A binder for this site on an archaeal Toprim domain-containing protein had to cover small hydrophobic patches while accommodating the charged side chains and exposed backbone groups around them. The starting point was a 64-residue minibinder that met the target mainly through its second and third helices.

Target sequence: MDPKETLETLNEIMDEMDKASRIMPIIVEGLKDRMALRSLGINGHIIVLNDGDTILGTCEKLAREWSAVIIFTDWDQKGGELAHALMDAMRSMEISYDSEYRANISALVKKDVKDVEGLPSLMRRMRMLSGGGRAVF

Starting binder sequence: MRRRFSSRRFRELIEAFLKNPDFLDELVDEFEALGEEDRADRKAAQRFLFYYYRGRMKALRRAR

This is the structural model for those sequences.
């Protein structure tokens, strides 16, 4: 089943990202993206980008406390441009960055959602479609 | 290259974590207890765990 296999893979990626987030922050675009990740069981560090800061200014602040981060911006054009700009700035400041969680999830959900905020609803629908949905909540 | 971890305690916790990843919570607790003077050790631990989890993601992709 496509929805069941996809959901299982998403859960594996989320579990690994949760563990990694305990030590290095996940960078997201907005407060609703953080809330979405929290609802999916991500309990570690999540930092919301501030529209008032430049990319370089943001990375300077991050470098004070962090030597590694996970980039998890939205999968739309803006989110991709932000990810690219963050990677360029972090490379210049010797901050290690991971974009593989974002890429692997994008490959699974890109046709259905374009933002991190939409993940919980998508995964809920996949649970219902996989036929195991007796008393979902 | 500078010593990755300056304290014996931290090095021992990293070694324990490698043997049993269930020690992640204990490693995190010690990591969060580090003060300002230990920022270099904190950042070294972050970089170490970055490569650890990057390797796990590669393994997960290959298993699929």
């Amino acid at each position: 089943m496509d929805p069941k296999e996809t959901l299982e893979t998403l859960n594996e990626i989320m579990d690994e990202m949760d563990k990694a987030s305990r030590i290095m922050p996940i960078i997201v675009e907005g407060l609703k993206d953080r809330m979405a990740l929290r609802s999916l069981g991500i309990n570690g560090h999540i930092i919301v980008l501030n529209d008032g800061d430049t990319i370089l200014g943001t990375c300077e602040k991050l470098a004070r406390e962090w030597s590694a981060v996970i980039i998890f911006t939205d999968w739309d054009q803006k989110g991709g441009e932000l990810a690219h700009a963050l990677m360029d700035a972090m490379r210049s400041m010797e901050i290690s960055y991971d974009s593989e969680y974002r890429a692997n999830i994008s490959a699974l959900v890109k046709k259905d959602v374009k933002d991190v905020e939409g993940l919980p609803s998508l995964m809920r629908r996949m649970r219902m479609l996989s036929g195991g949905g007796r008393a979902v909540f | 290259m500078r010593r990755r971890f300056s304290s014996r305690r931290f090095r021992e916790l990293i070694e324990a974590f490698l043997k049993n990843p269930d020690f992640l919570d204990e490693l995190v607790d010690e990591f969060e207890a580090l003060g300002e003077e230990d920022r270099a050790d904190r950042k070294a631990a972050q970089r170490f765990l970055f490569y650890y989890y990057r390797g796990r993601m590669k393994a997960l992709r290959r298993a699929r």

All structures and binding effects described here were computed, not measured. Each trial mutated the best design so far, and mutations were carried forward only where stated.

## Trial 1: Met57→Gln

Met57→Gln left predicted affinity about level. In the binder's third helix, methionine lay against target Tyr101. Glutamine kept that contact and added a hydrogen bond to target Asp98, with no evident net benefit.

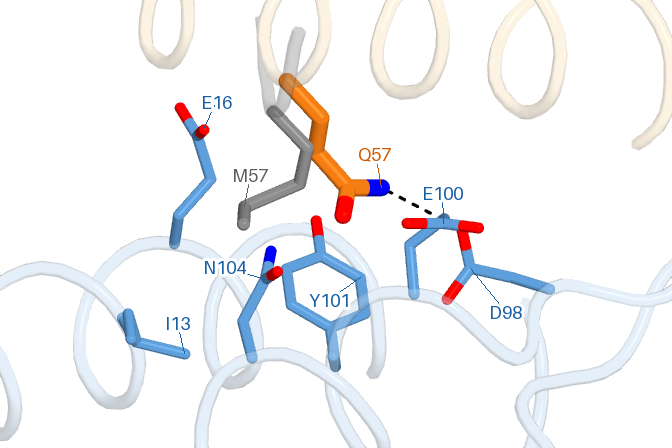
Met57→Gln near target Asp98 and Tyr101, with the old side chain gray, the new one orange and target residues blue. Each close-up shows one of several predicted models, with close polar atoms joined by dashes; the text follows the consensus of the predictions, so the two can differ.

## Trial 2: Asp25→Asn and Arg42→His

Together, Asp25→Asn and Arg42→His diminished predicted binding. Neutralizing Asp25 in the second helix removed its salt bridge to target Arg22, while either residue at position 42 only grazed target Glu65. The lost bridge seemed the likelier cause, though neither mutation was tested alone.

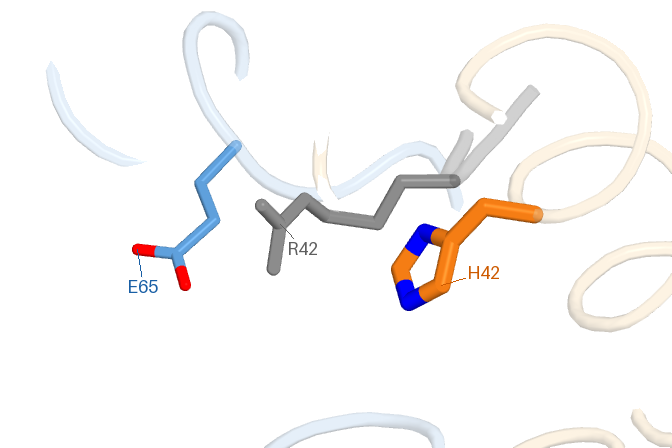
Arg42→His beside target Glu65.

## Trial 3: Gln46→His

The Gln46→His mutant was expected to bind less avidly than the best design so far. From the third helix, glutamine touched target Ile23 and Trp66 and hydrogen-bonded to Ser67 and the backbone of Glu65 and Ser67. Histidine kept only the Trp66 contact, and binder Lys43 also lost hydrogen bonds. The ring probably could not reproduce the flexible amide's geometry.

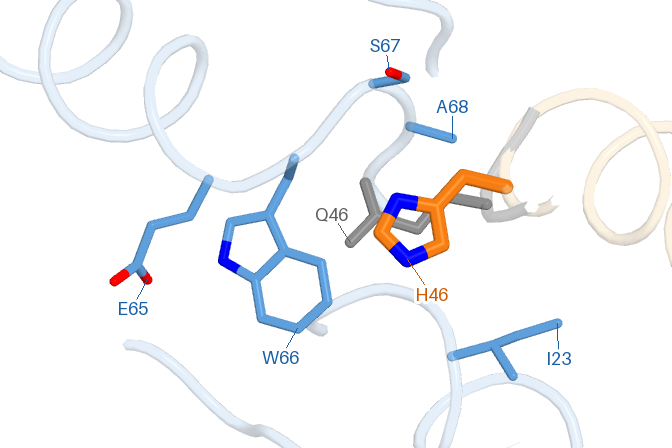
Gln46→His among target Ile23, Glu65, Trp66 and Ser67.

## Trial 4: Tyr53→Phe and Leu60→Ile

There was reason to expect stronger binding from Tyr53→Phe with Leu60→Ile, and both were carried forward. Phenylalanine retained tyrosine's contacts with target Lys19 and Ala20. Farther along the third helix, isoleucine settled against target Glu12, which leucine had only brushed. Shedding a hydroxyl or improving the fit could have helped, but the credit could not be divided.

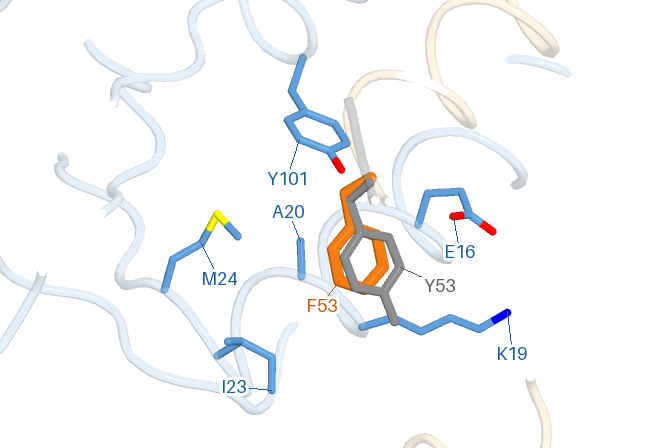
Tyr53→Phe near target Lys19, Ala20 and Met24.

## Trial 5: Phe31→Arg and Arg61→Lys

With Phe31→Arg and Arg61→Lys, computed affinity was lower than for the best design so far. Position 31, in the second helix, traded a hydrophobic contact with target Ile23 for contact with Trp66. The shorter lysine at 61 lost the salt bridge to target Glu100. Either loss could have mattered.

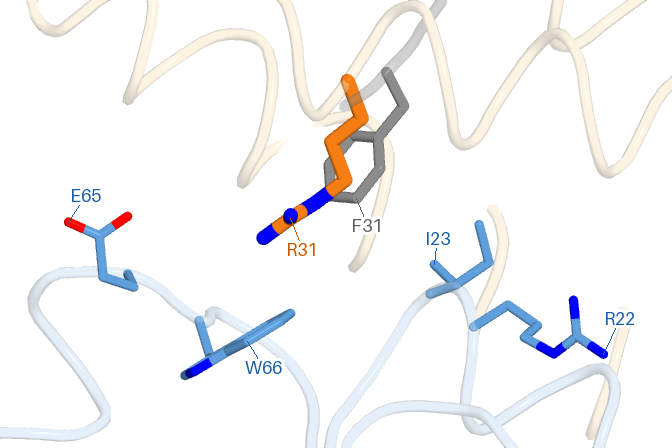
Phe31→Arg near target Ile23 and Trp66.

## Trial 6: Phe50→Ile

In silico, Phe50→Ile caused affinity to decline steeply. From the middle of the third helix, phenylalanine had covered target Met24 and the strand residues Ala68, Ser96, Tyr97 and Asp98. The mutant could not be placed reliably, so its contacts were unknown, but losing the broad ring was a plausible cause.

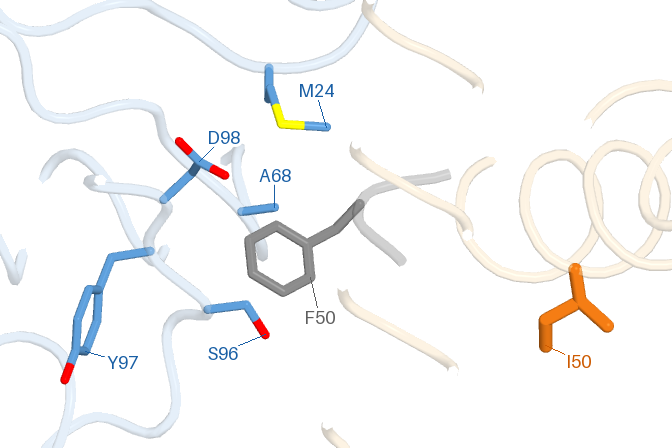
Phe50→Ile, with the variant overlaid on the earlier pose, near target Met24, Ala68 and Tyr97.

## Trial 7: Arg64→Tyr

Predicted affinity stayed roughly flat with Arg64→Tyr. The binder's terminal arginine had hydrogen-bonded to target Thr9 and formed a salt bridge with Glu12. Tyrosine instead lay against target Met1, Thr9 and Leu108 and hydrogen-bonded to Asn104, apparently an even exchange.

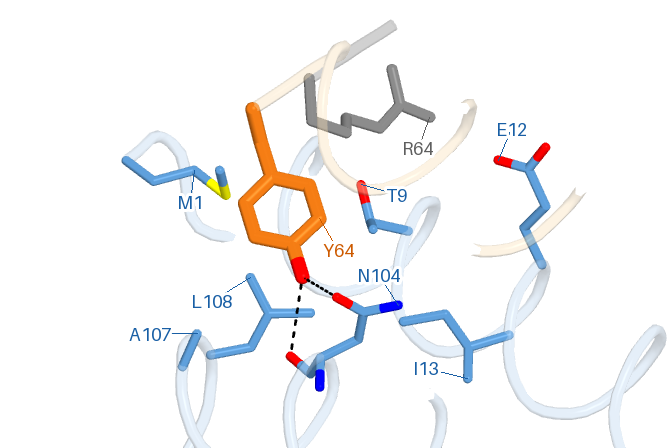
Arg64→Tyr among target Met1, Thr9, Glu12, Asn104 and Leu108.

## Trial 8: Leu49→Val

Leu49→Val enhanced modelled binding and was carried forward. Both side chains touched target Ile23 from the third helix, so that contact alone did not explain the gain. Elsewhere, binder Glu32 gained a hydrogen bond to target His45, binder Arg39 formed a salt bridge with target Glu65, and binder Lys43 leaned against the same glutamate. The smaller valine may have let the helices settle more favorably.

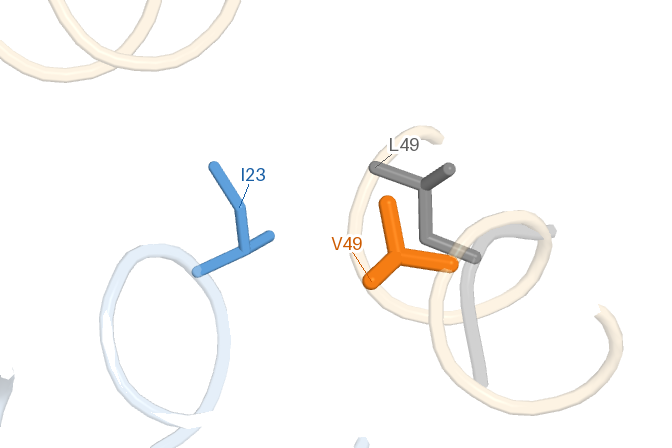
Leu49→Val beside target Ile23.

## Trial 9: Phe50→Ile

The Phe50→Ile mutant, now carrying Val49, was predicted to bind far less avidly than the best design so far. Isoleucine reached the same target residues as phenylalanine, but the binder lost its hydrogen bond to target His45, its salt bridge to Glu65 and the contact between its own Phe53 and target Met24. A branched side chain apparently could not support the interface as a flat ring did.

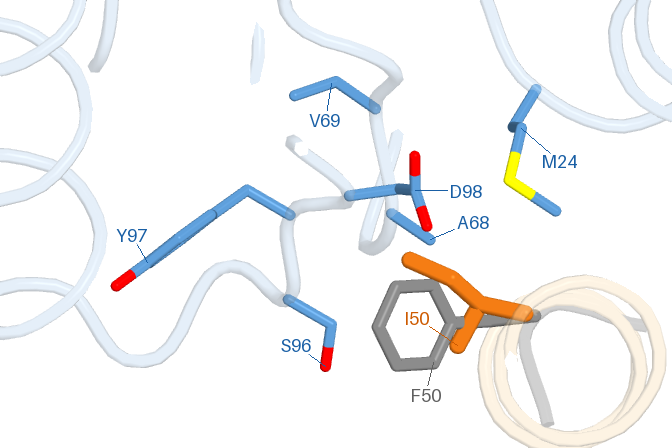
Phe50→Ile against target Met24, Ala68, Ser96, Tyr97 and Asp98.

## Trial 10: Met57→Gln and Lys58→Arg

Much weaker binding was expected from Met57→Gln with Lys58→Arg. Methionine by now rested against target Ile13, Tyr101 and Asn104. Glutamine gave up Ile13 and hydrogen-bonded to target Glu16 and Asn104, while arginine gave the previously unengaged position 58 a salt bridge to target Glu100. The new polar contacts evidently did not compensate for what was lost.

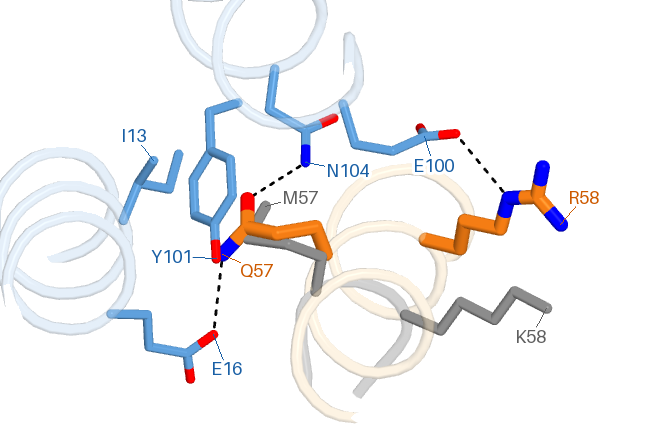
Met57→Gln and Lys58→Arg near target Ile13, Glu16, Glu100 and Asn104.

## Trial 11: Arg54→Gln and Met57→Gln

For Arg54→Gln with Met57→Gln, computed affinity was far lower than for the best design so far. Position 54 went from having no stable partner to skimming target Tyr97, Asp98 and Glu100. Binder Gln57 again exchanged target Ile13 for hydrogen bonds, which cast suspicion on this shared mutation without isolating it.

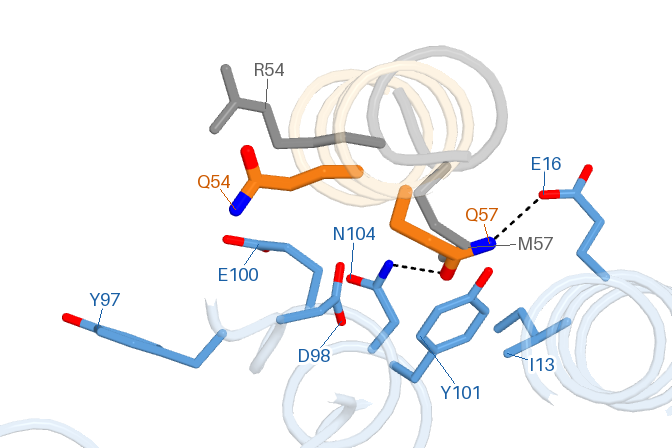
Arg54→Gln and Met57→Gln near target Ile13, Tyr97, Asp98 and Tyr101.

## Trial 12: Lys58→Arg

In silico, Lys58→Arg alone was on par with the best design so far. Arginine formed a salt bridge with target Glu100 where lysine had made no lasting contact, but water may have competed well for both charges. This pointed to Met57→Gln as the main liability in trial 10.

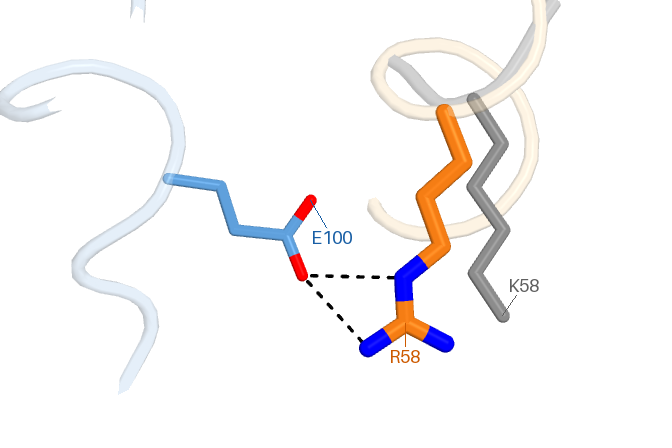
Lys58→Arg beside target Glu100.

## Trial 13: Glu32→Asp and Arg56→His

Glu32→Asp with Arg56→His sent predicted affinity sharply down. The shorter aspartate lost the second helix's hydrogen bond to target His45. Histidine, usually neutral, replaced arginine's salt bridge to target Glu16 with a hydrogen bond. Reach and charge could each have contributed.

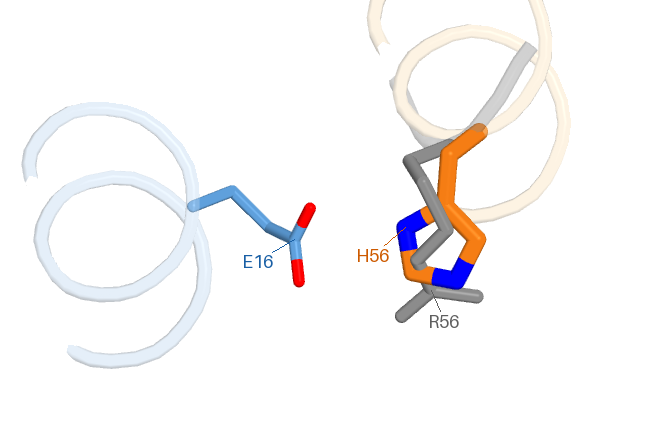
Arg56→His beside target Glu16.

## Trial 14: Ala16→Glu and Met57→Gln

Modelled binding was diminished by Ala16→Glu with Met57→Gln. Binder position 16, in the first helix, had no persistent target contact before or after. Glutamine again hydrogen-bonded to target Glu16 and Asn104, but this time kept touching Ile13, which may explain why the loss was milder than in trials 10 and 11.

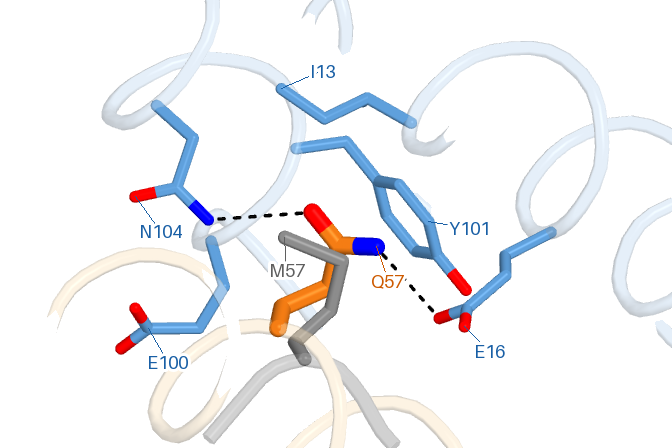
Met57→Gln among target Ile13, Glu16, Tyr101 and Asn104.

## Trial 15: Val28→Leu and Phe50→Ile

The mutant combining Val28→Leu and Phe50→Ile was expected to bind far less avidly than the best design so far. The binder shifted, and neither new side chain held a stable contact: position 28 left target Arg22 and Ile23, and position 50 left its patch on the strands. Because Phe50→Ile was already damaging alone, leucine's share remained unclear.

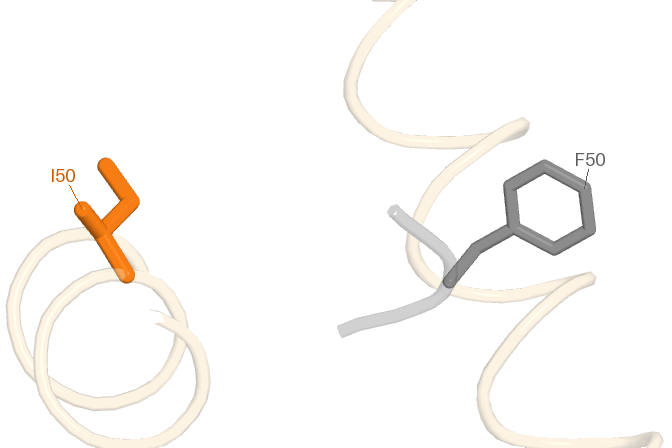
Phe50→Ile, with the old binder overlaid on the new pose and no target residue close enough to draw.

## Trial 16: Met57→Gln

There was reason to expect much weaker binding from Met57→Gln alone. Glutamine lost target Ile13 while hydrogen-bonding to Glu16 and Asn104, and the bond from binder Glu32 to target His45 disappeared. The same mutation had been neutral in trial 1, when methionine touched only target Tyr101. Methionine had probably become harder to replace once it also nestled against the target's hydrophobic Ile13.

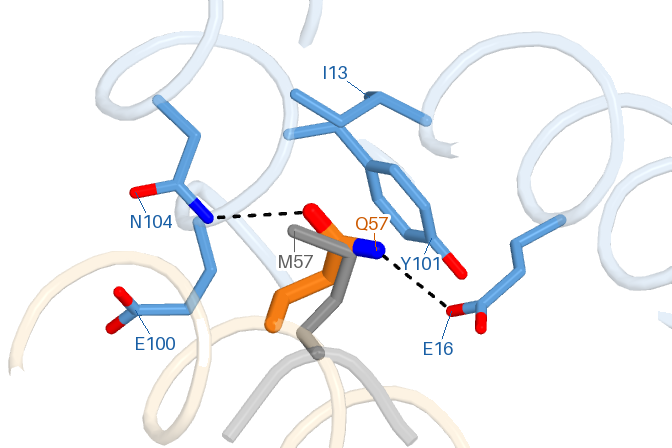
Met57→Gln near target Ile13, Glu16, Glu100, Tyr101 and Asn104.

## The best design and its lessons

The best design overall came from trial 8 and carried Leu49→Val, Tyr53→Phe and Leu60→Ile. It was predicted to bind far better than the starting design, and its interface was modelled with confidence.

Final binder sequence: MRRRFSSRRFRELIEAFLKNPDFLDELVDEFEALGEEDRADRKAAQRFVFYYFRGRMKAIRRAR

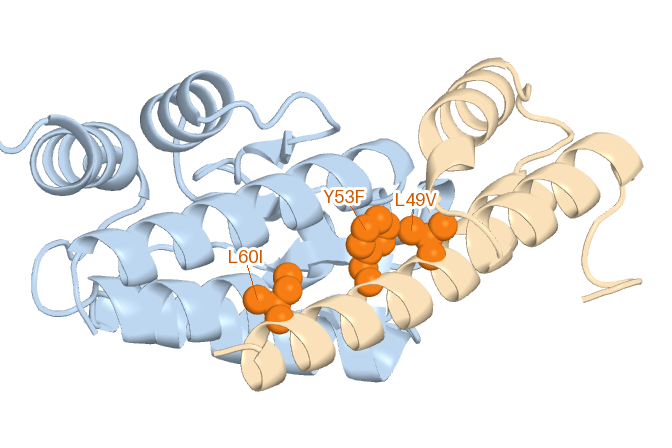
The final complex, with the target pale blue, the binder pale orange and the mutated side chains Val49, Phe53 and Ile60 as orange spheres.

The predictions favored a hydrophobic stripe along the binder's third helix. It comprised an aromatic Phe50 over target Met24 and the strands, a compact Val49 against target Ile23, and a flexible, nonpolar Met57 against target Ile13 and Tyr101. Binder Phe53 and Ile60 extended the stripe, though they were supported only as a pair.

Around it, the predictions favored polar groups of the right reach, most clearly the binder's Gln46 amide at the target backbone. Paired mutations suggested, less firmly, keeping binder Asp25 for target Arg22, binder Glu32 for target His45, binder Arg56 for target Glu16 and the binder's Phe31 ring for target Ile23.

The changes to avoid were isoleucine at binder position 50, histidine at 46 and, in the improved design, glutamine at 57. Extra polar contacts did not by themselves raise predicted affinity, and they were a poor trade for a well-seated hydrophobic side chain.